Biochemist: The target is pumilio homolog 3-like isoform X3 from the sponge Dysidea avara, or possibly one domain of it. Our starting binder is a 76-residue minibinder.

Target: MSVYSSYRETLKHSIIHKPLLDYSLMASEQERADMIEQLRERLVKLLHTNEGFRVAMQCVWHGTAKDRKVIVKSFKTFVKKIAMEEHGHYVLLTMFDCIDDTVLVKKVIMSELADNLSELAAHRHDRRVLLYLLCPRNPIYFNSVVLRVLASGDARNHLKHIVVSFTVQSHHY

Starting binder: MRLSEEEREARLNRIFLSALERFITRVYRRVPGGEELERALEEFRRAFRNFPGFSEEELREIFERAYRQVERELGR

Backbone model:
């Protein structure tokens, strides 16, 4: 196995996921931006673990609009698989909360959900992504644990709006 | 600007190593030392020995830096 092949395989191994999560939560803004830039094409490899899907959520919440576009494109052909995963489907819910480019999300994510609608709707577990599109954050369909996980990014979204507005004011004038 | 595949892999590897070093440093800080610390470090060494993407030398250097950092901070 070549060294370069080994590095690419590293990201799918769960042993690195906990260190990456801790890093994403404690890094400086610049270090986190660097991490997101390097991970944004490869998040599908992380989604099978508890720590890995949370790293992916950090990338969606704290990424730039460009980062989120790259993430959406990287999910192409994997959306059904992601939607059916015990943990990984959270990243789709998070992406819906943070939509920048509705056209791209429709082309990549919604189209694959629609292509697989019957299968996704047939099982209680698998239809969670569809339910979220219809009833986001609804406590009838999403328990308090799920809602707390999704809510952990809400302060970041608010702060992003404030920071963007402040930055535009201070840098353009 | 377009990075070569080799440059992208090198950047990602540096992030992995940094994340690993910080994680091990926090573990070492929280473990009281002695036999418990040695057991935890050996668990990490064993787990990462079979992990592709890290050389034994890189792992040894990470453990050594983490150990020295905590030792300086705590006076142990």
């Amino acid at each position: 196995m070549s060294v370069y092949s080994s590095y690419r395989e590293t990201l799918k191994h769960s042993i690195i996921h906990k260190p990456l999560l801790d890093y994403s939560l404690m890094a400086s803004e610049q270090e986190r931006a660097d991490m997101i830039e390097q991970l944004r094409e490869r998040l599908v490899k992380l989604l099978h673990t508890n720590e890995g899907f949370r790293v992916a959520m950090q990338c969606v919440w704290h990424g730039t609009a460009k980062d989120r576009k790259v993430i959406v494109k990287s999910f192409k052909t994997f959306v059904k698989k992601i939607a059916m995963e015990e943990h990984g489907h959270y990243v789709l819910l998070t992406m819906f909360d943070c939509i920048d480019d509705t056209v791209l999300v429709k082309k990549v994510i919604m189209s694959e959900l629609a292509d697989n609608l019957s299968e996704l709707a047939a099982h209680r577990h698998d239809r969670r992504v569809l339910l979220y599109l219809l009833c986001p954050r609804n406590p009838i369909y999403f328990n308090s644990v799920v809602l707390r996980v999704l809510a952990s990014g809400d302060a970041r979204n608010h702060l992003k709006h404030i920071v963007v507005s402040f930055t535009v004011q201070s840098h353009h004038y | 600007m377009r990075l070569s595949e080799e440059e992208r892999e090198a950047r990602l590897n540096r992030i992995f190593l940094s994340a690993l070093e910080r994680f091990i440093t926090r573990v070492y800080r929280r473990v009281p030392g002695g036999e418990e610390l040695e057991r935890a470090l050996e668990e990490f060494r064993r787990a990462f020995r079979n992990f592709p993407g890290f050389s034994e030398e890189e792992l040894r250097e990470i453990f050594e830096r983490a150990y020295r950092q905590v030792e300086r901070e705590l006076g142990r």

What is the site like?

Structural biologist: It is mostly helical, running from about Thr10 to Arg42 of the target, with both hydrophobic and charged side chains. Nothing here is measured in a lab: the structures are predicted, and each outcome is computed from the modelled interface.

Biochemist: Does tyrosine in place of the binder's Phe23, with tryptophan in place of Phe44, weaken binding?

Structural biologist: No, it is predicted to strengthen it, and this becomes the working design. Tyr23, on the binder's first helix, keeps phenylalanine's contacts with target Lys18, Pro19 and Asp22. On the second helix, Phe44 has no lasting contact, whereas the larger Trp44 reaches target Pro19. Aromatic rings sit well against proline, but the substitutions come together, so neither can take the credit.

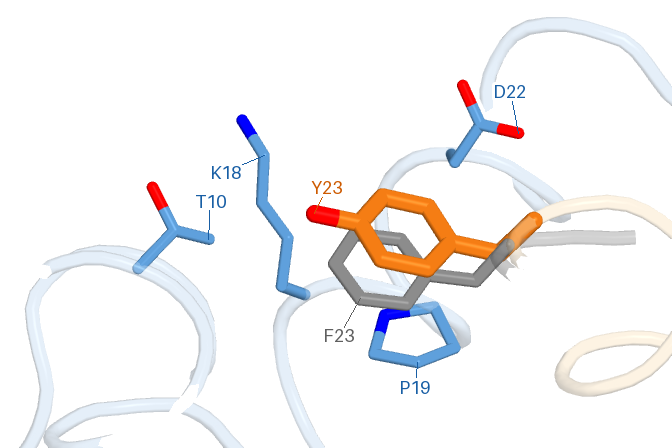
Tyrosine in place of Phe23 near target Lys18, Pro19 and Asp22, with the old side chain gray, the new one orange and target residues blue. Throughout, dashed lines are the polar contacts of just the one model drawn; the description keeps to bonds found in a majority of the models.

Biochemist: Is a design with leucine in place of both Ile15 and Phe48 worth synthesizing for tighter binding?

Structural biologist: Likely so: predicted binding improves, and we carry both forward. The binder's Ile15, on the first helix, touches target Tyr23, Met35 and Gln38. Leucine keeps those and adds Leu20 and Leu39, perhaps because branching farther from the backbone suits that hydrophobic pocket. On the second helix, Leu48 meets target Ile15 as phenylalanine does. The binder's Arg11 also gains a salt bridge to target Glu37.

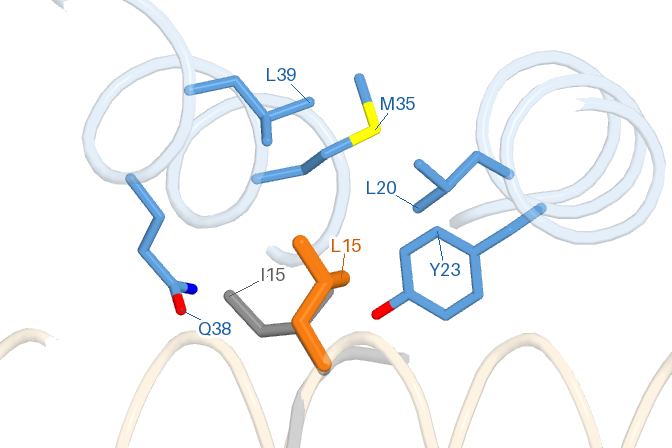
Leucine in place of Ile15, with target Leu20, Tyr23, Met35, Gln38 and Leu39.

Biochemist: Does tryptophan in place of both Ala19 and Phe54 count as a gain of binding?

Structural biologist: No, it is a large predicted loss, with no reliable placement of the binder. In the working design, Ala19 on the first helix lies against target Pro19, Leu20 and Tyr23, and Phe54 in the loop touches target Ile16. Tryptophan may be too bulky where alanine fits, though either substitution could be responsible.

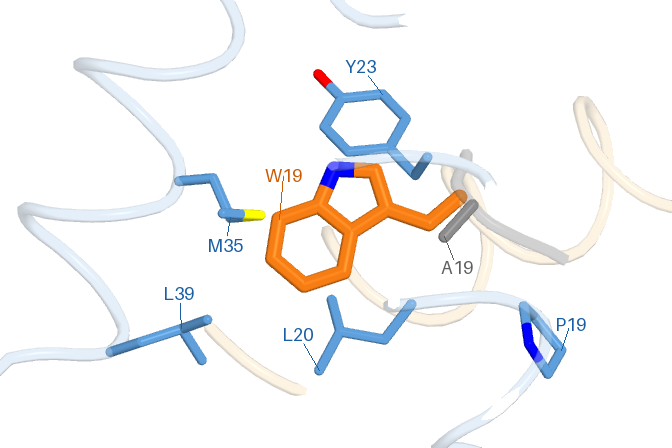
Tryptophan in place of Ala19, with target Pro19, Leu20 and Tyr23.

Biochemist: Would you keep or drop phenylalanine in place of Leu15?

Structural biologist: Drop it; predicted binding suffers. The ring retains target Tyr23 and Met35 but gives up Leu20, Gln38 and Leu39, while the binder's Ala19 loses target Pro19 and Leu20. I infer that a rigid ring cannot settle into this pocket as leucine does.

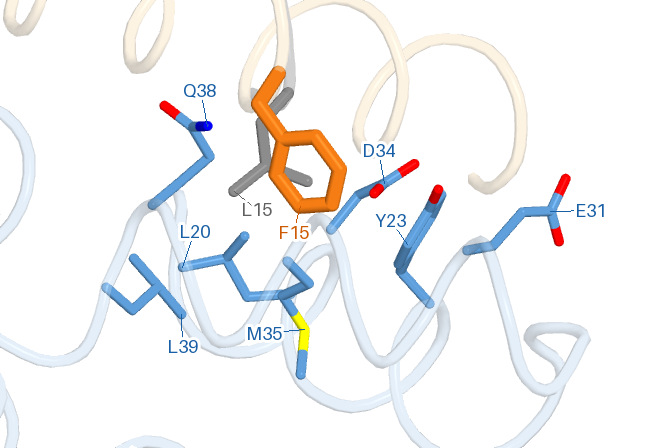
Phenylalanine in place of Leu15, with target Leu20, Tyr23, Met35, Gln38 and Leu39.

Biochemist: Does leucine in place of Phe16 make a weaker binder?

Structural biologist: A stronger one, by prediction, and it becomes the working design. On the first helix, Phe16 touches target Thr10, Leu11, Ile16 and Leu20. Leucine keeps all but Leu11, so added contact does not explain the gain. A smaller hydrophobic side chain may simply fit more comfortably.

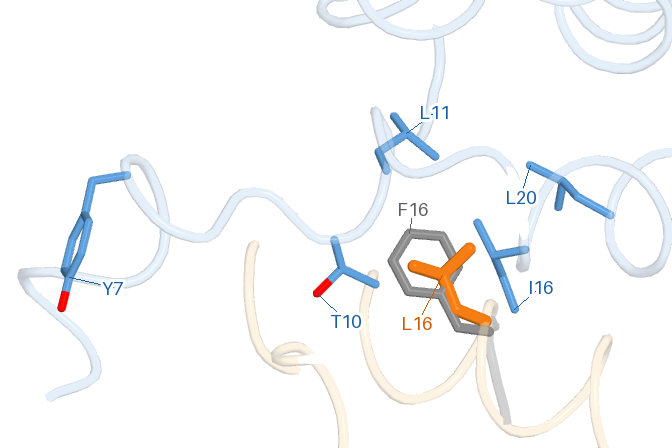
Leucine in place of Phe16, with target Thr10, Leu11, Ile16 and Leu20.

Biochemist: Is threonine in place of Ser18 worth making?

Structural biologist: Probably not; predicted binding looks unchanged, so serine stays. Both side chains only graze target Tyr23 from the first helix, leaving an extra methyl group little to do. A new hydrogen bond from the binder's Asn13 to target Tyr7 brings no evident benefit.

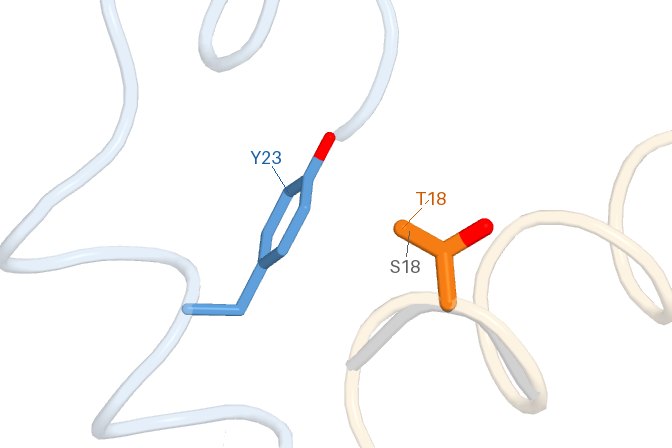
Threonine in place of Ser18, with target Tyr23.

Biochemist: Is alanine in place of Glu43, with tyrosine in place of Phe51, a gain-of-binding design?

Structural biologist: No, the predicted effect is neutral, and neither is retained. Position 43, on the second helix, stays clear of the target either way. In the loop, Tyr51 keeps phenylalanine's contacts with target His13 and Ile15 but loses Thr10. The binder's Leu12 and Leu16 pick up target Leu11, which may compensate.

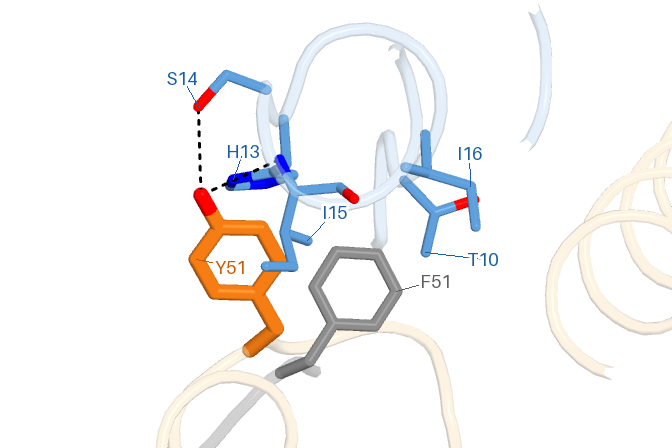
Tyrosine in place of Phe51, with target Thr10, His13 and Ile15.

Biochemist: Keep or drop lysine in place of Arg11?

Structural biologist: Either way; predicted binding hardly shifts, and arginine stays. From the first helix, Arg11 forms salt bridges with target Asp34 and Glu37 and rests against Gln38. Lysine keeps only the Gln38 contact. Those bridges therefore seem dispensable, at least with another long, positive side chain there.

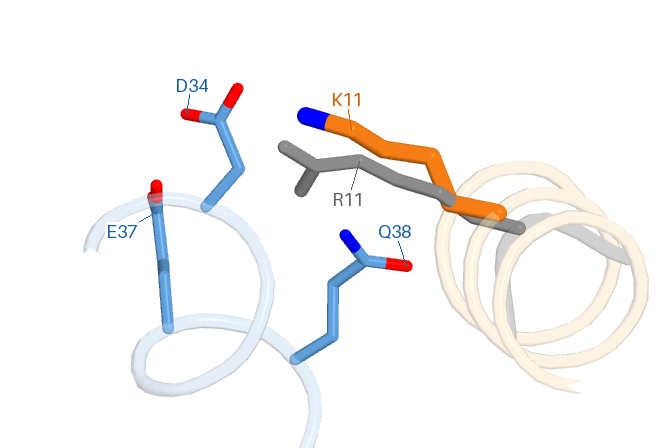
Lysine in place of Arg11, with target Asp34, Glu37 and Gln38.

Biochemist: Do methionine in place of Leu48 and valine in place of Pro52 weaken binding?

Structural biologist: Not weaker, just equivalent in the prediction, so we take neither. Met48 adds target Ile16 to leucine's contact with Ile15. In the loop, Pro52 only brushes target His13, while valine meets Thr10, His13 and Ile16. However, the binder's Phe51 loses target Ile15, and Phe54 loses Ile16. Neighbouring side chains seem to be trading the same hydrophobic surface.

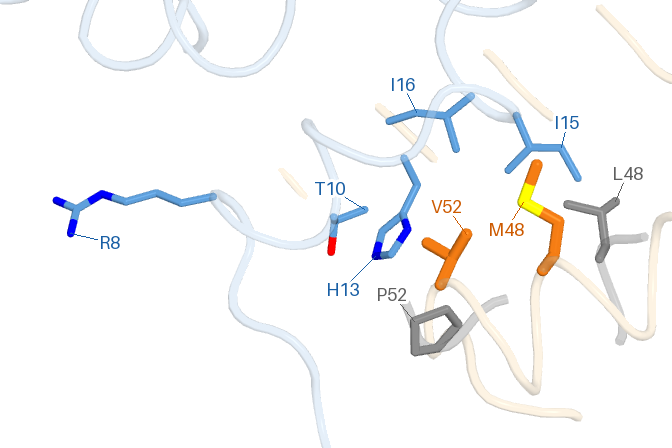
Valine in place of Pro52 and methionine in place of Leu48, with target Thr10, His13, Ile15 and Ile16.

Biochemist: Is it worth synthesizing threonine in place of Ser4 together with tyrosine in place of Phe51?

Structural biologist: Probably not; expected binding is about the same, and the working design stands. Neither residue at position 4, near the binder's start, engages the target. Tyr51 here keeps target Thr10, His13 and Ile15 and adds a hydrogen bond to the Thr10 backbone. Such a bond may only repay the cost of displacing water.

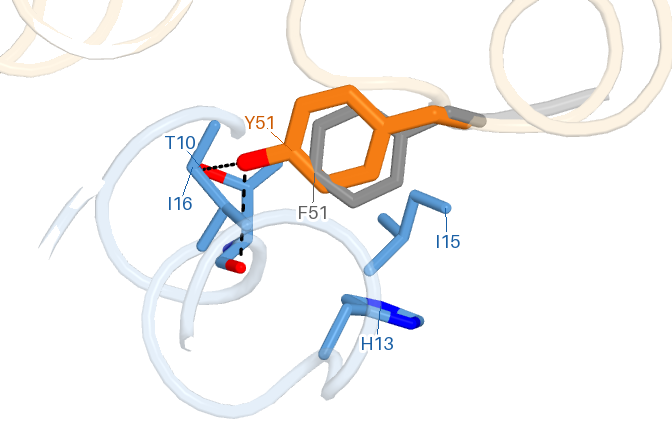
Tyrosine in place of Phe51, with target Thr10, His13, Ile15 and Ile16.

Biochemist: Should isoleucine in place of Thr25, with arginine in place of Leu41, be considered a gain?

Structural biologist: No, it loses predicted binding and is set aside. These positions, on the first and second helices, make no lasting target contact before or after, so direct contacts don't explain it. The binder's Trp44 does lose target Pro19. Perhaps the substitutions disturb how the binder's helices sit together.

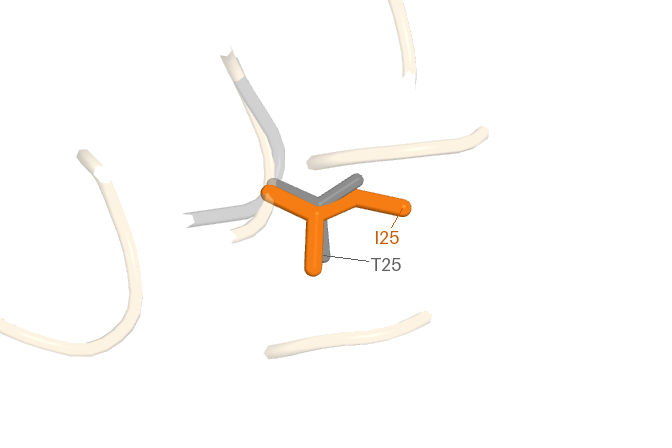
Isoleucine in place of Thr25, with no target residue close enough to be drawn.

Biochemist: Would you keep glutamine in place of Leu15 with isoleucine in place of Leu16?

Structural biologist: Drop it; predicted binding suffers badly. Gln15 holds target Met35 and Gln38 but loses Tyr23 and Leu39. The binder's Ile16 keeps target Ile16 and gains Leu11, but loses Thr10 and Leu20. The backbone hydrogen bond between the binder's Leu12 and target Gln38 also goes. A polar amide in a greasy pocket and branching near the backbone are both plausible causes.

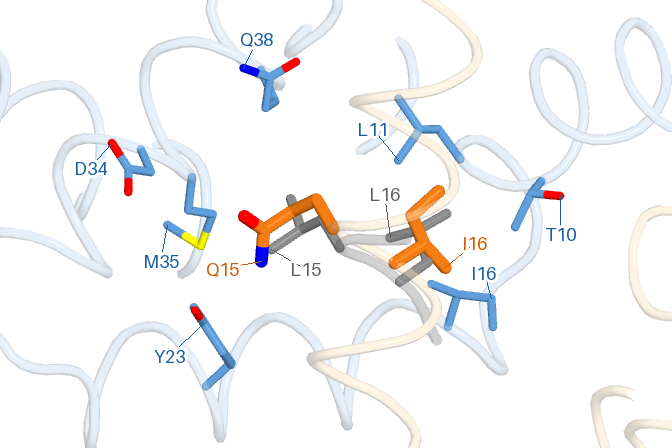
Glutamine in place of Leu15 and isoleucine in place of Leu16, with target Thr10, Leu11, Ile16, Tyr23, Met35 and Gln38.

Biochemist: Does arginine in place of Leu16 give a weaker binder?

Structural biologist: Yes, far weaker by prediction, so leucine stays. Leucine nestles among target Thr10, Ile16 and Leu20, whereas arginine yields no trustworthy complex. Burying a long, charged side chain in that largely nonpolar patch is probably too costly.

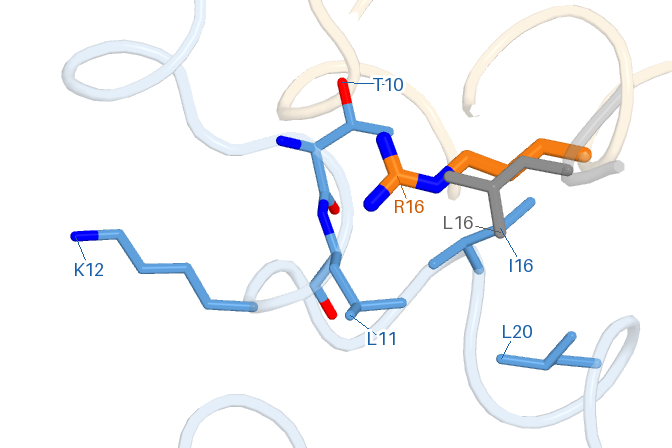
Arginine in place of Leu16, overlaid on the working design's pose, with target Thr10, Ile16 and Leu20.

Biochemist: Is valine in place of Arg11 worth making?

Structural biologist: No, it is expected to bind much worse, and we discard it. Arginine reaches target Asp34, Glu37 and Gln38; with valine, the binder's position is too uncertain to read contacts. Since lysine is tolerated without the salt bridges, the likelier problem is lost length or positive charge, or valine's poorer fit in a helix.

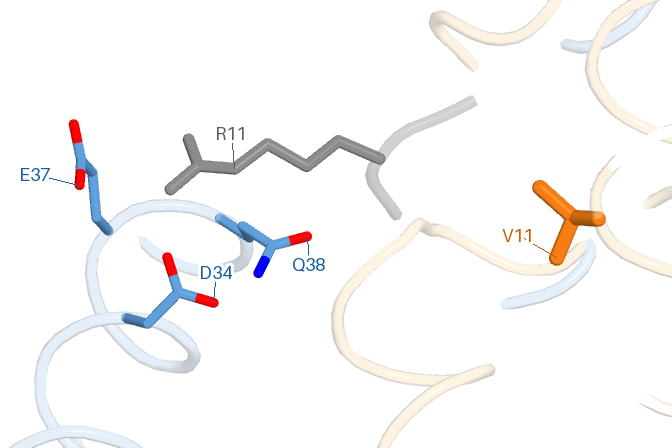
Valine in place of Arg11, overlaid on the working design's pose, with target Asp34, Glu37 and Gln38.

Biochemist: Does aspartate in place of Arg8 gain binding?

Structural biologist: No, it is computed to be neutral, and arginine remains. The binder's Arg8, early in the first helix, lies near the like-charged target Arg42. Aspartate removes that pairing but forms no lasting contact. The repulsion is presumably mild, perhaps screened by water.

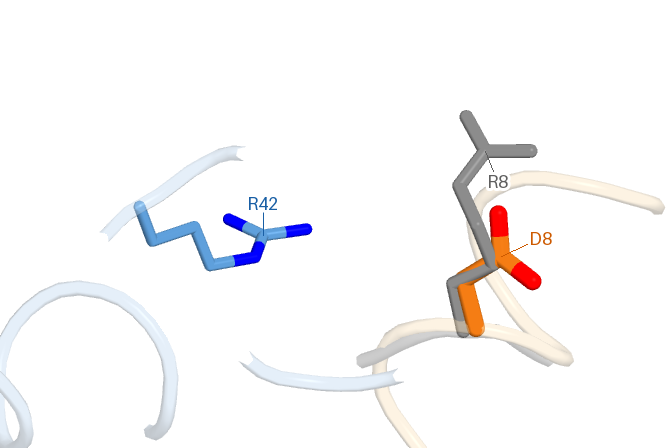
Aspartate in place of Arg8, with target Arg42.

Biochemist: Keep or drop tyrosine in place of Ala19 with phenylalanine in place of Leu48?

Structural biologist: Drop it; predicted binding falls sharply. Tyr19 adds target Met35 to alanine's Leu20 and Tyr23, and Phe48 touches target Ile15 as leucine does. But the binder's Leu15 loses target Tyr23, Arg11 loses its bridge to Glu37, and Leu12 its hydrogen bond with Gln38. The ring at 19 may wedge the helix away, though neither substitution is isolated here.

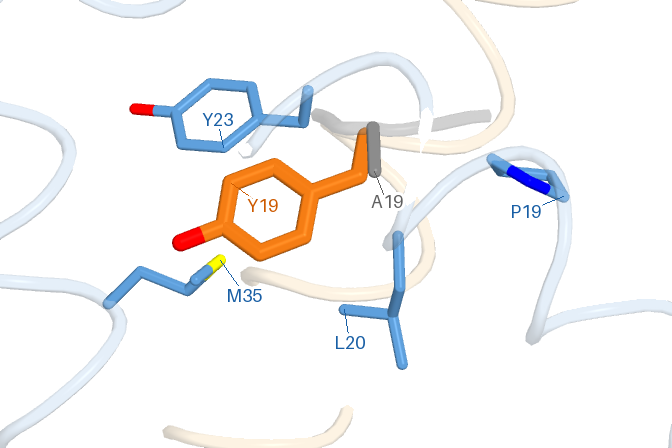
Tyrosine in place of Ala19, with target Pro19, Leu20, Tyr23 and Met35.

Biochemist: Does tyrosine in place of Leu16 weaken binding?

Structural biologist: Yes, greatly in the prediction, so we keep leucine. Tyrosine retains target Thr10, Ile16 and Leu20 and adds Leu11, while the binder's Phe54 loses target Ile16. Phenylalanine also trails leucine here, so bulk probably hurts, and burying a hydroxyl may add to the cost.

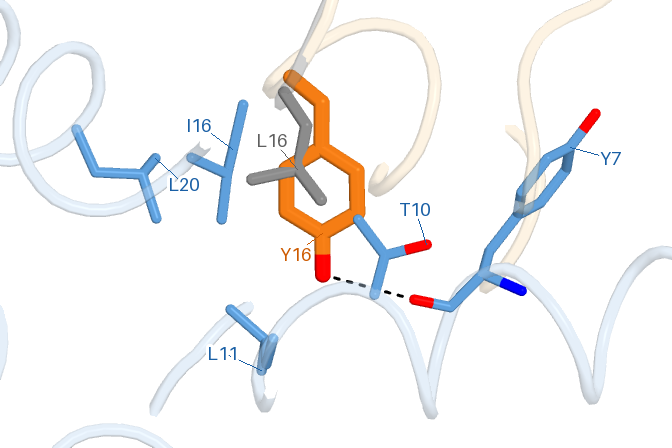
Tyrosine in place of Leu16, with target Thr10, Leu11, Ile16 and Leu20.

Biochemist: Which design is best overall?

Structural biologist: The one carrying Leu15, Leu16, Tyr23, Trp44 and Leu48. It is predicted to bind far better than the start, with a confidently modelled interface.

Final binder: MRLSEEEREARLNRLLLSALERYITRVYRRVPGGEELERALEEWRRALRNFPGFSEEELREIFERAYRQVERELGR

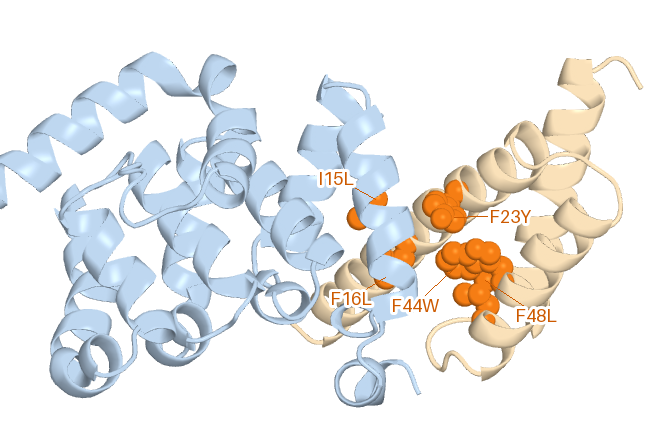
The final complex, with the target pale blue, the binder pale orange and side chains that differ from the start as orange spheres.

Biochemist: So what does this target want from a binder?

Structural biologist: The predictions favor a closely fitting hydrophobic face on the first helix: leucine at 15 against target Tyr23, Met35, Gln38 and Leu39, and leucine at 16 against Thr10, Ile16 and Leu20. Position 19 appears to need something small, although its larger replacements always come with another substitution.

Around that face, they favor a long, positive side chain at 11, near target Asp34 and Glu37. The best design also keeps salt bridges from Arg22 to target Glu31 and from Arg26 to Asp22. Its Tyr23 and Trp44 cover target Pro19, while Leu48, Phe51 and Phe54 cover the patch around target Ile15 and Ile16.

The predictions argue against aromatic rings at 15, 16 and probably 19, charged or polar groups in the leucine pockets, and valine at 11. Extra contacts alone bring little when they displace those of neighbouring side chains.